User: The target is the YgjP-like metallopeptidase domain-containing protein from Hyphomicrobiales, and the binder is a 90-residue miniprotein.
Target sequence: MAFGFARRKPAKADGPAVEDLTHDVGGRSLPLRVSENPRARRLTLRIKPGARGLTVTTPVGVPMLEVERFLYRNRAWLEEKLEKAPDRPEVRPGIKIPIRGVNHEIVHEPGRGVIEAVRNADGARLIVRGERIHLPRRVADFLKKEAKAEIGALVEKHAKTVKRPVKSIRYKDTVSRWGSCSSEGNLSFSWRIMMAPRPVIDYLVAHEVAHLVHMNHGPKFWALCEELCPDTKRCKAWLKKNGSALQAIGF
Starting binder, the first template: MIKYFYDYDEETGTLEVDFFNVKSEEDFDKALEKMADIGEKVAAKYGLDPDAYLPDEGEIVVGNVVYEAKREKEDDYVYFEVTRLRELEE

Modelled complex:
């Protein structure tokens, strides 16, 4: 058990990290932080979002040579992550984005006009007019408009069922979660959820509305969520599996 | 006094832990320790690696298994989530 560290919590600001450490992998030199954790039983490796750096957590007393060996053993994974560190697919003409689970090809047309979703035998398209540089923002505005209409109706439906008032609904772009509910009844939703199939949209709304009654994820919460949305388990699994791809799309 | 609830979903390999009444830095430190305790309990029950559930965030490798760890803090509420993604070959 490490001296001093075994008696203290891991402190976010007071860790033993050395900010000048680096590790060369995949043709890049990445910042490396090495931290001891007295509860750890083996080495662990974390890559920061966007491949901006590495953290290795060690059990007490692990020499740097073992950290270097560990990084070498995981070299293939690191190179894979660097190679596949996504060019987040940016919204541009020619890509497809799902809207309510149905892929729509983004089509840019010059001139003025409102954004237009068209479906025919050849597929679904989202026609976006105006200057090309504004295209990603206009697609995001479209999704936000769709979210306000559909999620608003679903909140009204579910809130009526649970007989609880809703103080406000906000629509935002969040990287960490799809929705929230404050103790005062303030709901928020990522408008990116409009890219998910309709049952998943309904599940998310039911989930946040259930928080008006049960603030925690205990058994009573899940029972209520399933009452509001019988497909809760399937939709929860879908969002866990597919949600990160939706959040990765660049607007 | 902090309160907590957790749920482990075997189908997705996801542990979720909610903490409430986290009002101070000391309460947050208690939540971190409790998260590790919950992780050990879940790991023992389901035959999993407890090091996967030490408080962390981002994509992590423990042994030959990749996990995604998320952390959220809002007011007095703290949330942890760890999802098993895949095994690495070799």
């Amino acid at each position: 058990m490490a001296f001093g560290f075994a008696r203290r919590k891991p402190a976010k600001a007071d860790g033993p990290a050395v900010e000048d450490l680096t590790h060369d992998v995949g043709g890049r030199s990445l910042p490396l932080r090495v931290s001891e954790n007295p509860r750890a039983r083996r080495l662990t490796l974390r890559i920061k979002p966007g491949a901006r750096g590495l953290t290795v957590t060690t059990p007490v007393g692990v020499p740097m040579l073992e950290v270097e060996r560990f990084l070498y053993r995981n070299r293939a994974w690191l190179e894979e992550k660097l190679e596949k560190a996504p060019d987040r697919p940016e919204v541009r003409p020619g890509i497809k984005i799902p809207i309510r689970g149905v892929n729509h090809e983004i089509v840019h047309e010059p001139g003025r006009g409102v954004i237009e979703a068209v479906r025919n035998a050849d597929g679904a398209r989202l026609i976006v007019r105006g200057e090309r540089i504004h295209l990603p923002r206009r697609v995001a505005d479209f999704l936000k408009k769709e979210a306000k209409a559909e999620i608003g109706a679903l909140v009204e439906k579910h809130a009526k069922t649970v007989k609880r008032p809703v103080k406000s609904i906000r629509y935002k772009d969040t990287v960490s979660r799809w929705g929230s509910c404050s103790s005062e009844g303030n709901l928020s939703f990522s408008w990116r959820i409009m890219m998910a199939p309709r049952p998943v949209i309904d599940y998310l709304v039911a989930h946040e509305v259930a928080h008006l009654v049960h603030m925690n994820h205990g058994p009573k919460f899940w029972a209520l969520c399933e009452e509001l949305c019988p497909d809760t388990k399937r939709c929860k699994a879908w969002l866990k599996k597919n949600g990160s791809a939706l959040q990765a799309i660049g607007f | 006094m902090i309160k907590y609830f957790y749920d482990y979903d075997e189908e997705t390999g996801t542990l979720e832990v909610d903490f409430f009444n986290v009002k101070s830095e000391e309460d947050f430190d208690k939540a971190l320790e409790k998260m590790a305790d919950i992780g050990e309990k879940v790991a023992a029950k389901y035959g999993l690696d407890p090091d996967a559930y030490l408080p962390d965030e981002g994509e992590i490798v423990v042994g030959n298994v990749v996990y995604e760890a998320k952390r959220e803090k809002e007011d007095d509420y703290v949330y942890f989530e760890v999802t098993r993604l895949r095994e690495l070959e070799e």

Expert: Nobody has measured binding here; the structures and the effects of each swap are all computed by a structure prediction model.

User: The first trial combines four swaps: Phe5Arg, Phe28Tyr, Ala36Phe and Ile60Phe. In the template, strand residue Phe5 rests against the target's Asn216, helix residue Ala36 against its Arg39, and strand residue Ile60 against its Arg46. Phe28, on the helix, has no steady contact. Assume all four were introduced. Is binding to the target predicted to drop?

Expert: No, it's predicted to stay about level, so the template is unchanged. Arg5 now hydrogen-bonds to the target's His211, Phe36 stays against Arg39, and Phe60 reaches Thr44 as well as Arg46. However, the binder shifts, and its Asp37 and Glu40 lose their salt bridges with the target's Arg39. Gains and losses may roughly cancel; the four swaps can't be judged separately.

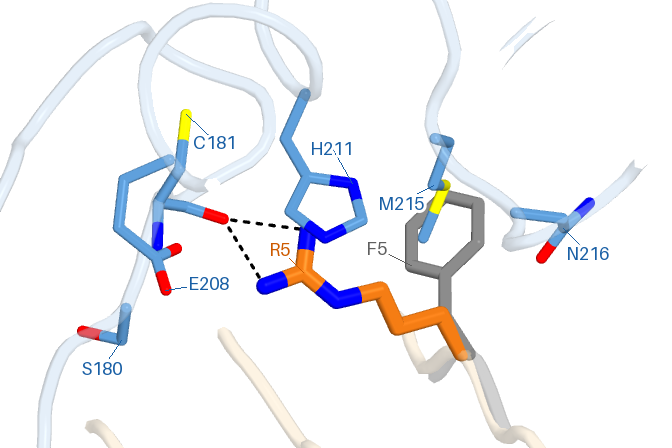
Phe5Arg, with the old side chain in gray, the new one in orange and target residues in blue, including His211 and Asn216; the old binder is laid onto the new pose. In every panel, a dashed line is a polar contact in that particular model; some don't hold up in repeat predictions, and the text doesn't count them.

User: Next come Phe5Val, Phe28Tyr, Glu33Lys and Pro50Leu together. Helix residue Glu33 forms a salt bridge with the target's Arg39, and loop residue Pro50 lies against its Arg41. Phe5 still meets Asn216, and Phe28 still touches nothing steadily. Should I expect this set to boost binding?

Expert: No, expect a decline: the prediction is plainly worse, and the template stays. Val5 still meets Asn216 and Leu50 still meets Arg41, but Lys33 has only a faint contact with Arg39. Two positive charges repel, so Glu33Lys is a plausible contributor, though this combination doesn't isolate it.

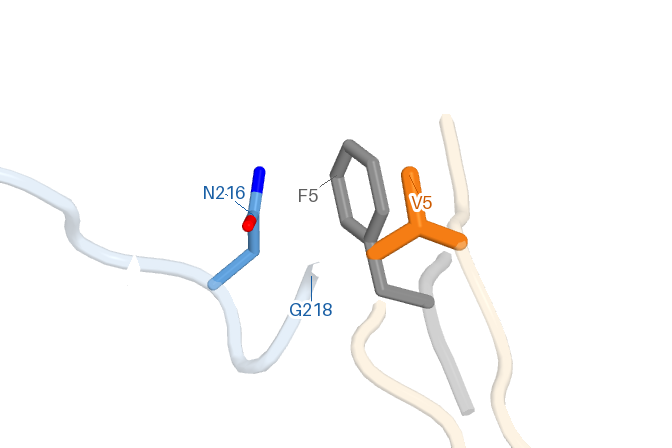
Phe5Val beside the target's Asn216 and Gly218.

User: Now a single swap, Val61Leu. Val61 sits on a strand, where its backbone pairs with the backbone of the target's Leu45 and its side chain rests on Trp77. If you can, please tell me: with this variant, does the binder become less sticky toward the target?

Expert: No, it's predicted to become stickier, by a plain margin. Leu61 keeps the backbone pairing and the contact with Trp77, and also touches the target's Asn74. The likely reason is size: leucine is slightly larger than valine and covers more of this surface. The gain comes even though the binder's Glu16 loses its salt bridge with Lys240. Leu61 is carried forward into the template.

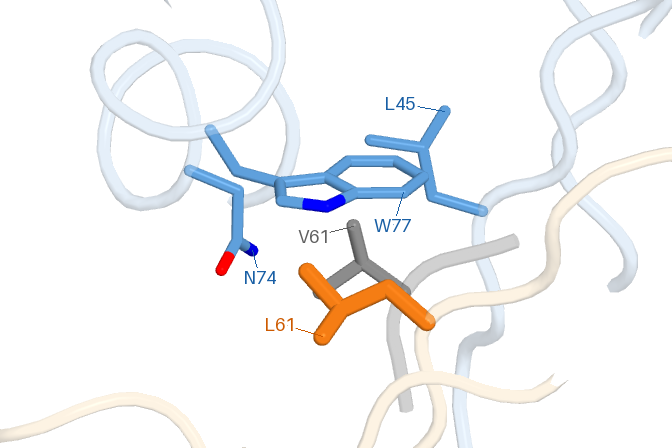
Val61Leu among the target's Leu45, Asn74 and Trp77.

User: With Leu61 in place, consider Arg86Lys, on the last strand. Arg86 forms a salt bridge with the target's Glu80, but also lies near the positively charged Lys81. Is binding impaired by Arg86Lys?

Expert: No, it's predicted to be preserved, with no real change either way, so the template keeps Arg86. Lys86 loses the salt bridge with Glu80 and remains near Lys81. That suggests the bridge contributes little overall, perhaps because the positive charge beside it offsets its benefit.

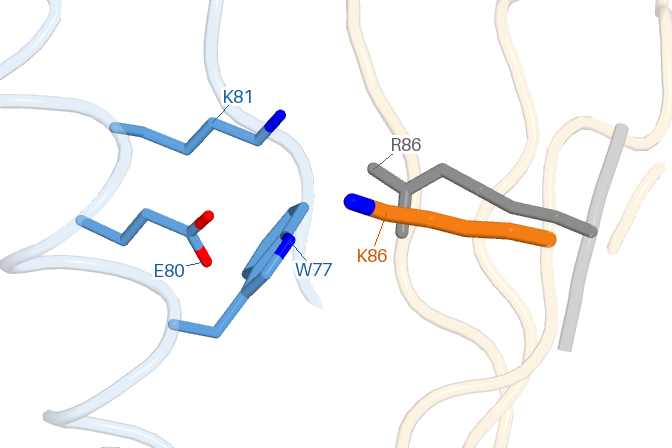
Arg86Lys near the target's Trp77, Glu80 and Lys81.

User: The next set is Thr14Ala, Phe20Trp, Leu54Ala and Asp75His. Leu54, in a loop, rests on the target's Arg39 and Ala40. The other three, two on a strand and Asp75 in a loop, have no steady contact in this template. Assume the set were introduced. Is binding predicted to drop?

Expert: Yes, it's predicted to drop plainly, and the template stands. Ala54 merely grazes the target's Arg46, while 14, 20 and 75 still make no steady contact. Elsewhere, the binder's Glu33 loses its salt bridge with Arg39. Alanine offers less surface than leucine, which may contribute, but the set can't show which swap matters.

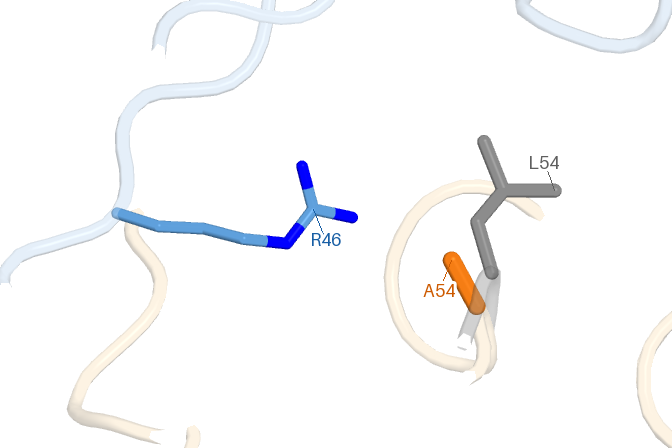
Leu54Ala near the target's Arg46, with the old binder laid onto the new pose.

User: Back to position 61, this time with Leu61Trp. Leu61 pairs with the backbone of the target's Leu45 and touches Asn74 and Trp77. Should I expect Trp61 to boost binding?

Expert: No, expect a steep decline; the prediction is far worse, and Leu61 stays. The model doesn't settle on a reliable placement for this variant, so its contacts can't be read. Tryptophan's bulk is probably too much for a spot that leucine already fills.

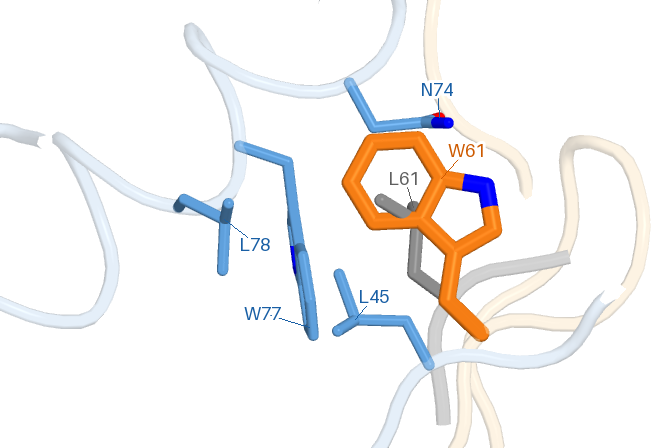
Leu61Trp by the target's Leu45, Asn74, Trp77 and Leu78.

User: Now Glu40Asp, Asp51Leu, Ile60Phe and Arg86Lys together. Helix residue Glu40 bridges to the target's Arg39. Loop residue Asp51 touches Ala40, Arg41 and Arg42, and its side chain hydrogen-bonds to the backbone of both arginines. Ile60 rests on Arg46, and Arg86 bridges to Glu80. With this variant, does the binder become less sticky?

Expert: Yes, less sticky by prediction, and plainly so; none of the four is kept. The binder adopts a different pose. Asp40 keeps its bridge to Arg39, but Leu51 and Lys86 lose steady contact, and Phe60 only brushes Thr44, Leu45 and Trp77. Leucine's side chain can't form the hydrogen bonds that Asp51 made, a likely part of the loss, though the swaps aren't separated.

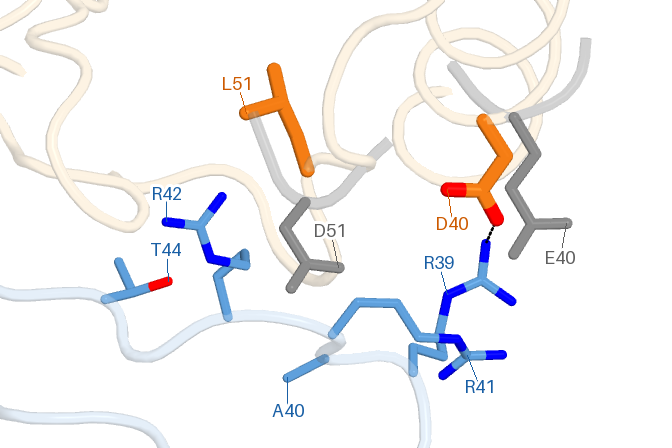
Asp51Leu and Glu40Asp near the target's Arg39, Ala40, Arg41, Arg42 and Thr44.

User: Another foursome: Asp7Met, Leu54Val, Ile60Ala and Arg86Glu. Asp7, on the first strand, has no steady contact in this template. Leu54 lies on the target's Arg39 and Ala40, Ile60 on Arg46, and Arg86 bridges to Glu80 near Lys81. Is binding impaired by this set?

Expert: Not at all; it's predicted to be plainly enhanced, and all four swaps are carried forward. Met7 now touches the target's Trp222, Ala60 still meets Arg46, Val54 just reaches Arg46, and Glu86 lies at the edge of Lys81. Nearby, the binder's Gly58 gains a backbone hydrogen bond to Arg46. A hydrophobic side chain suits an aromatic neighbor like Trp222, so Met7 may help, but no single swap can claim the gain.

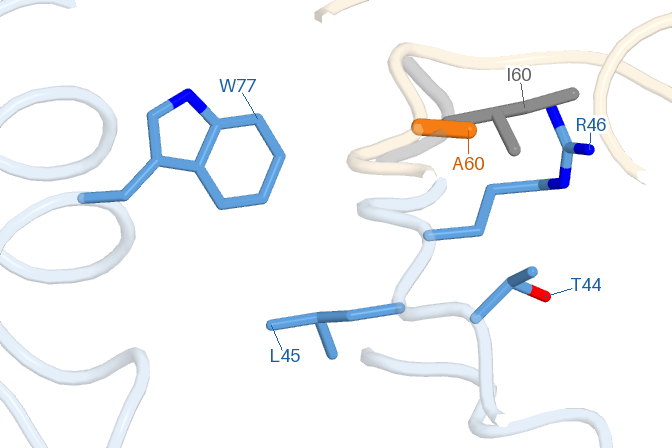
Ile60Ala near the target's Thr44, Leu45, Arg46 and Trp77.

User: On that new template, try Phe5Leu, Thr14Ser, Glu16Met and Pro50Glu. Phe5 now touches the target's Asn216, His217, Gly218 and Pro219. Strand residue Thr14 rests on Lys240, its neighbor Glu16 bridges to Lys236, and Pro50 meets Arg41. Assume the set were introduced. Is binding predicted to drop?

Expert: Yes, and by a large margin, so the template remains. The binder lands in a different pose: Leu5, Ser14 and Glu50 have no steady contact, and Met16 touches the target's Arg8 instead of Lys236. Methionine has no charge with which to bridge to Lys236, but that is only one possible factor among four swaps.

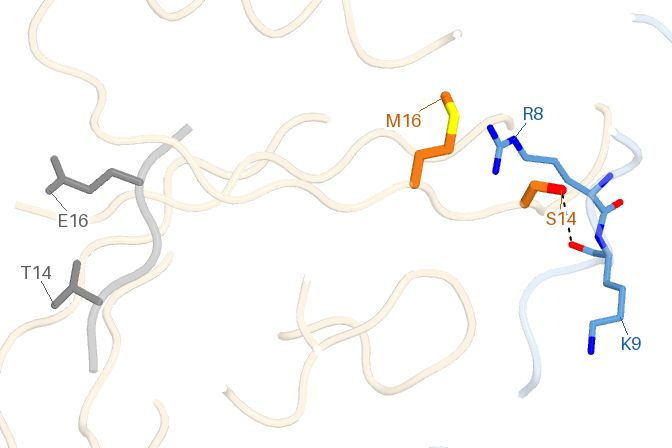
Thr14Ser and Glu16Met near the target's Arg8 and Lys9, with the old binder laid onto the new pose.

User: What about Val66Trp alone? Val66 is a strand residue that rests on the target's Trp77. Should I expect a boost?

Expert: No, expect a sharp decline in predicted binding; Val66 stays. Trp66 touches the target's Lys81 rather than Trp77, the binder shifts, and its Asp56 loses a salt bridge with Arg46. The larger side chain probably doesn't fit where valine did.

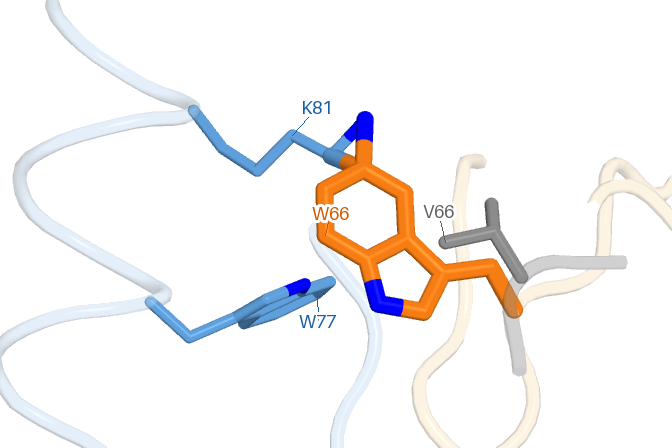
Val66Trp near the target's Trp77 and Lys81.

User: Then Lys73Gln, further along the same strand. Lys73 has no steady contact with the target. Does this swap make the binder less sticky?

Expert: No, equally sticky by prediction, so the template doesn't change. Gln73 picks up a contact with the target's Phe3, and the binder shifts a little. That single new contact seems to add nothing noticeable, and losing the lysine seems to cost nothing.

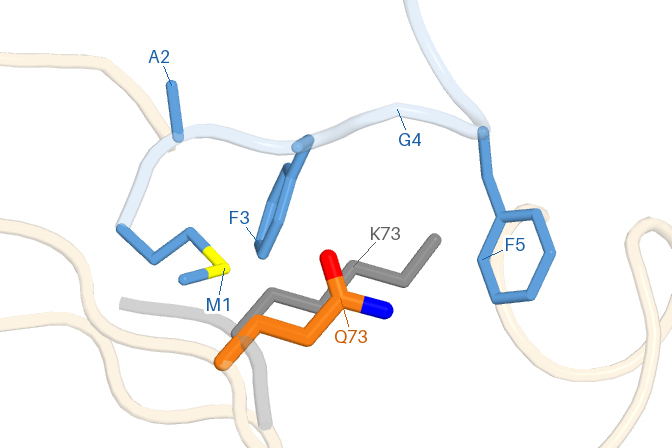
Lys73Gln near the target's Met1, Ala2, Phe3, Gly4 and Phe5.

User: Next, Met7Gln, Glu68Asp, Glu74Leu and Tyr79Phe, all on strands. Met7 touches the target's Trp222, Glu74 bridges to Arg177, Tyr79 grazes His217, and Glu68 has no steady contact. Is binding impaired?

Expert: Yes, severely impaired by prediction, and the template is kept. No dependable pose emerges, so the new contacts are unknown. Leu74 can't provide the negative charge that paired with Arg177, which may contribute, but the four swaps can't be untangled.

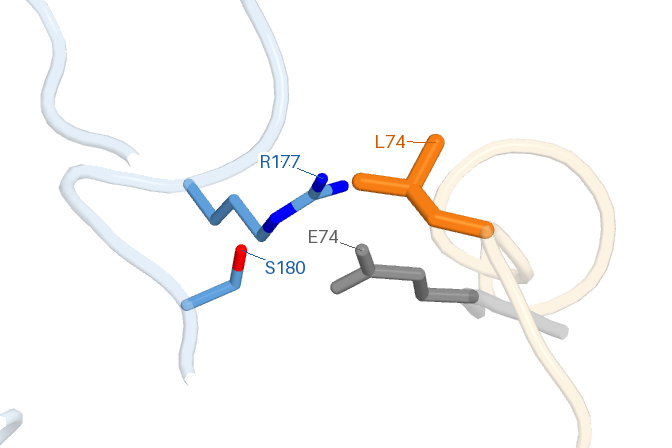
Glu74Leu near the target's Arg177 and Ser180, with the variant laid onto the earlier design's pose.

User: Now Lys70Ile, a single swap on the strand that also carries Val66 and Glu74. Lys70 has no steady contact with the target. Assume it were introduced. Is binding predicted to drop?

Expert: Yes, predicted to drop a long way, so Lys70 stays. Ile70 makes no steady contact either. The binder shifts, though: its Met7 comes away from the target's Trp222, and its Glu72 from Arg177. Position 70 therefore seems to act indirectly, and the contacts don't explain how.

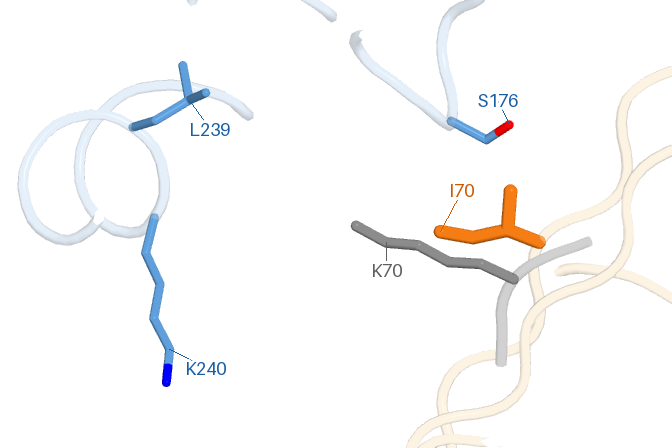
Lys70Ile, with the target's Ser176, Leu239 and Lys240 drawn.

User: Position 61 once more, with Leu61Ala. Leu61 pairs with the target's Leu45 through the backbone and rests on Asn74 and Trp77. Should I expect Ala61 to boost binding?

Expert: No, expect a large decline by prediction; the template keeps Leu61. The backbone pairing and a contact with Trp77 survive, but the one with Asn74 is lost. Alanine is probably too small to cover this patch, and backbone pairing alone doesn't make up for it.

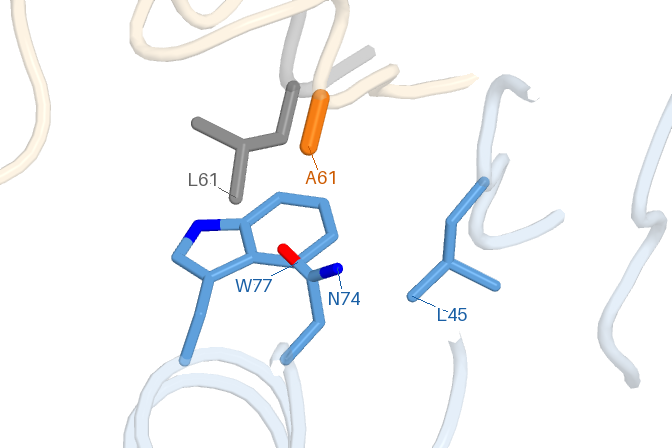
Leu61Ala by the target's Leu45, Asn74 and Trp77.

User: What of Glu16Ile? Glu16 forms a salt bridge with the target's Lys236. With this variant, does the binder become less sticky?

Expert: No, it's predicted to be about equally sticky, and Glu16 remains. Ile16 touches the target's Arg177 instead. In the shifted pose, the binder's Phe5 leaves Asn216, Met7 leaves Trp222, and Glu72 moves from Arg177 to Lys172. The contacts don't clearly explain why the prediction holds level, but the bridge to Lys236 appears dispensable.

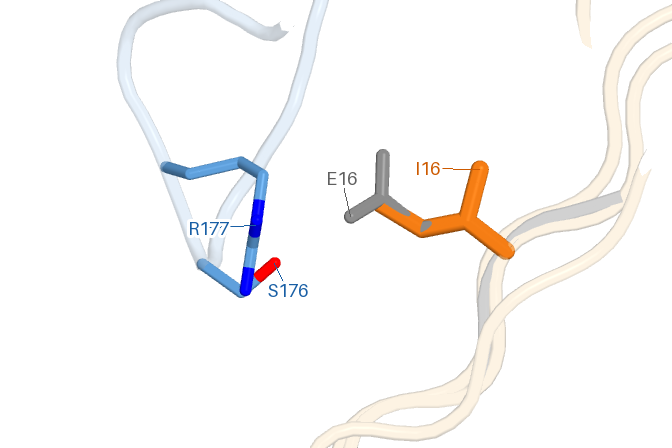
Glu16Ile near the target's Ser176 and Arg177, with the old binder laid onto the new pose.

User: Consider Pro50Ala, Gly58Leu, Val66Ile and Arg71His together. Pro50 rests on the target's Arg41, loop residue Gly58 hydrogen-bonds to Arg46 through its backbone, Val66 lies on Trp77, and strand residue Arg71 grazes Ser176. Is binding impaired by the set?

Expert: Yes, heavily impaired by prediction, so nothing is carried forward. The model again gives no trustworthy placement, leaving the new contacts unreadable. Replacing glycine, which has no side chain, with bulky leucine could crowd the loop, but any of the four may be responsible.

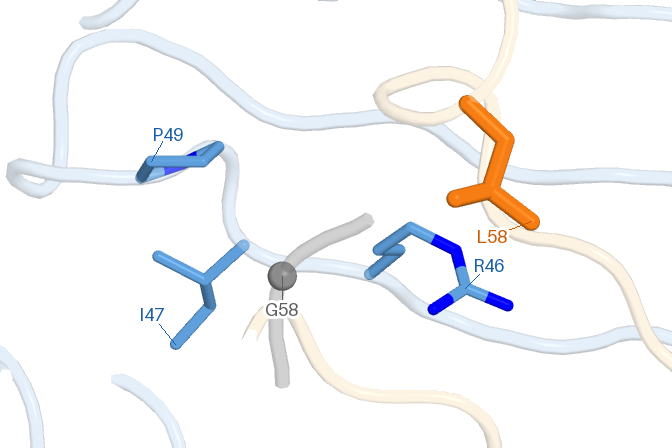
Gly58Leu near the target's Arg46, Ile47 and Pro49, with the variant laid onto the earlier design's pose.

User: And Phe5Leu by itself? Phe5 touches the target's Asn216, His217, Gly218 and Pro219. Assume the swap were introduced. Is binding predicted to drop?

Expert: Yes, predicted to drop by a large margin, so Phe5 stays. The binder shifts, and Leu5 has no steady contact with the target. Leucine is smaller and lacks the aromatic ring, which probably matters here. This swap alone is enough for a large predicted loss, which casts light on the earlier set that contained it.

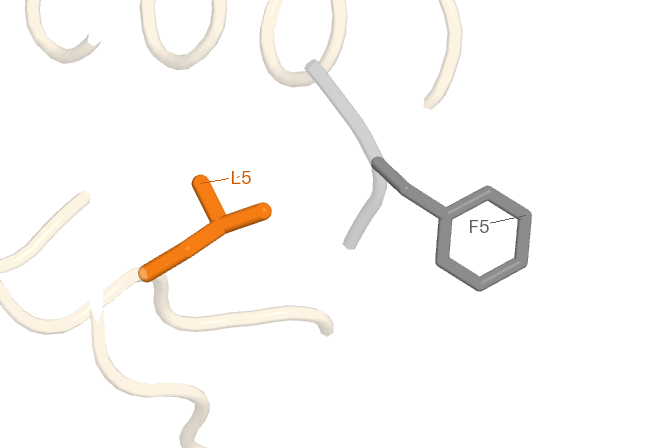
Phe5Leu, with the old binder laid onto the new pose and no target residue close enough to be drawn.

User: Which design is best overall?

Expert: The current template, which carries Val61Leu, Asp7Met, Leu54Val, Ile60Ala and Arg86Glu. It's predicted to bind far better than the starting binder.
Best design: MIKYFYMYDEETGTLEVDFFNVKSEEDFDKALEKMADIGEKVAAKYGLDPDAYVPDEGEALVGNVVYEAKREKEDDYVYFEVTRLEELEE

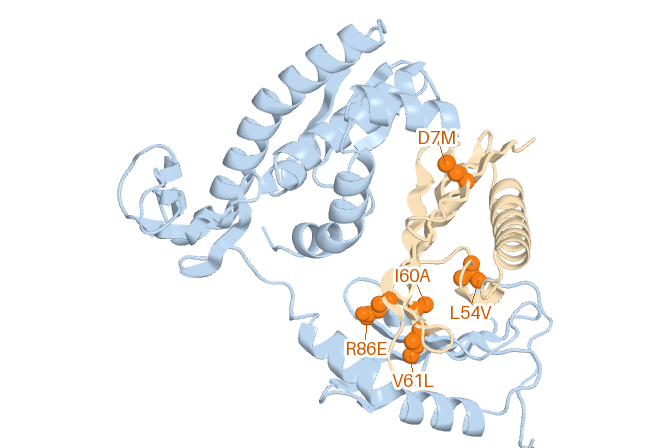
The whole complex, with the target in pale blue, the binder in pale orange, and the side chains that differ from the start as orange spheres.

User: So what does this target want from a binder?

Expert: The predictions favor three things. The first is a well-sized hydrophobic side chain against Trp77. At position 61, leucine is favored over valine, while alanine and tryptophan are both far worse, so avoid going too small or too large. Valine suits position 66; tryptophan there is strongly disfavored, and isoleucine appeared only in a failing set.

The second is contact with the loop around Asn216 to Pro219 and with nearby Trp222. Keep phenylalanine at position 5, since leucine alone is costly in the best design. Arginine held level there, but only in a set and on the starting binder. Methionine at 7 looks suitable against Trp222, though it arrived with three other swaps.

The third is negative charge facing the target's many arginines and lysines. Asp37 and Glu40 face Arg39, Asp49 faces Arg42, Asp56 faces Arg46, Glu59 faces Lys81, Glu74 faces Arg177, and Glu81 faces Lys240. Asp51 instead hydrogen-bonds to the backbone of Arg41 and Arg42. Sets that removed the acid at 33, 51 or 74 fared worse, though none isolates it. Not every bridge counts equally: Glu16 can become isoleucine at no predicted cost.

Elsewhere, small residues at 54 and 60 are compatible with the best design, but their own effects are unknown. Positions 73 and 86 tolerate the single swaps tried. Leave Lys70 alone: it touches nothing steadily, yet changing it to isoleucine is predicted to be very costly. A residue without contacts isn't necessarily free to change.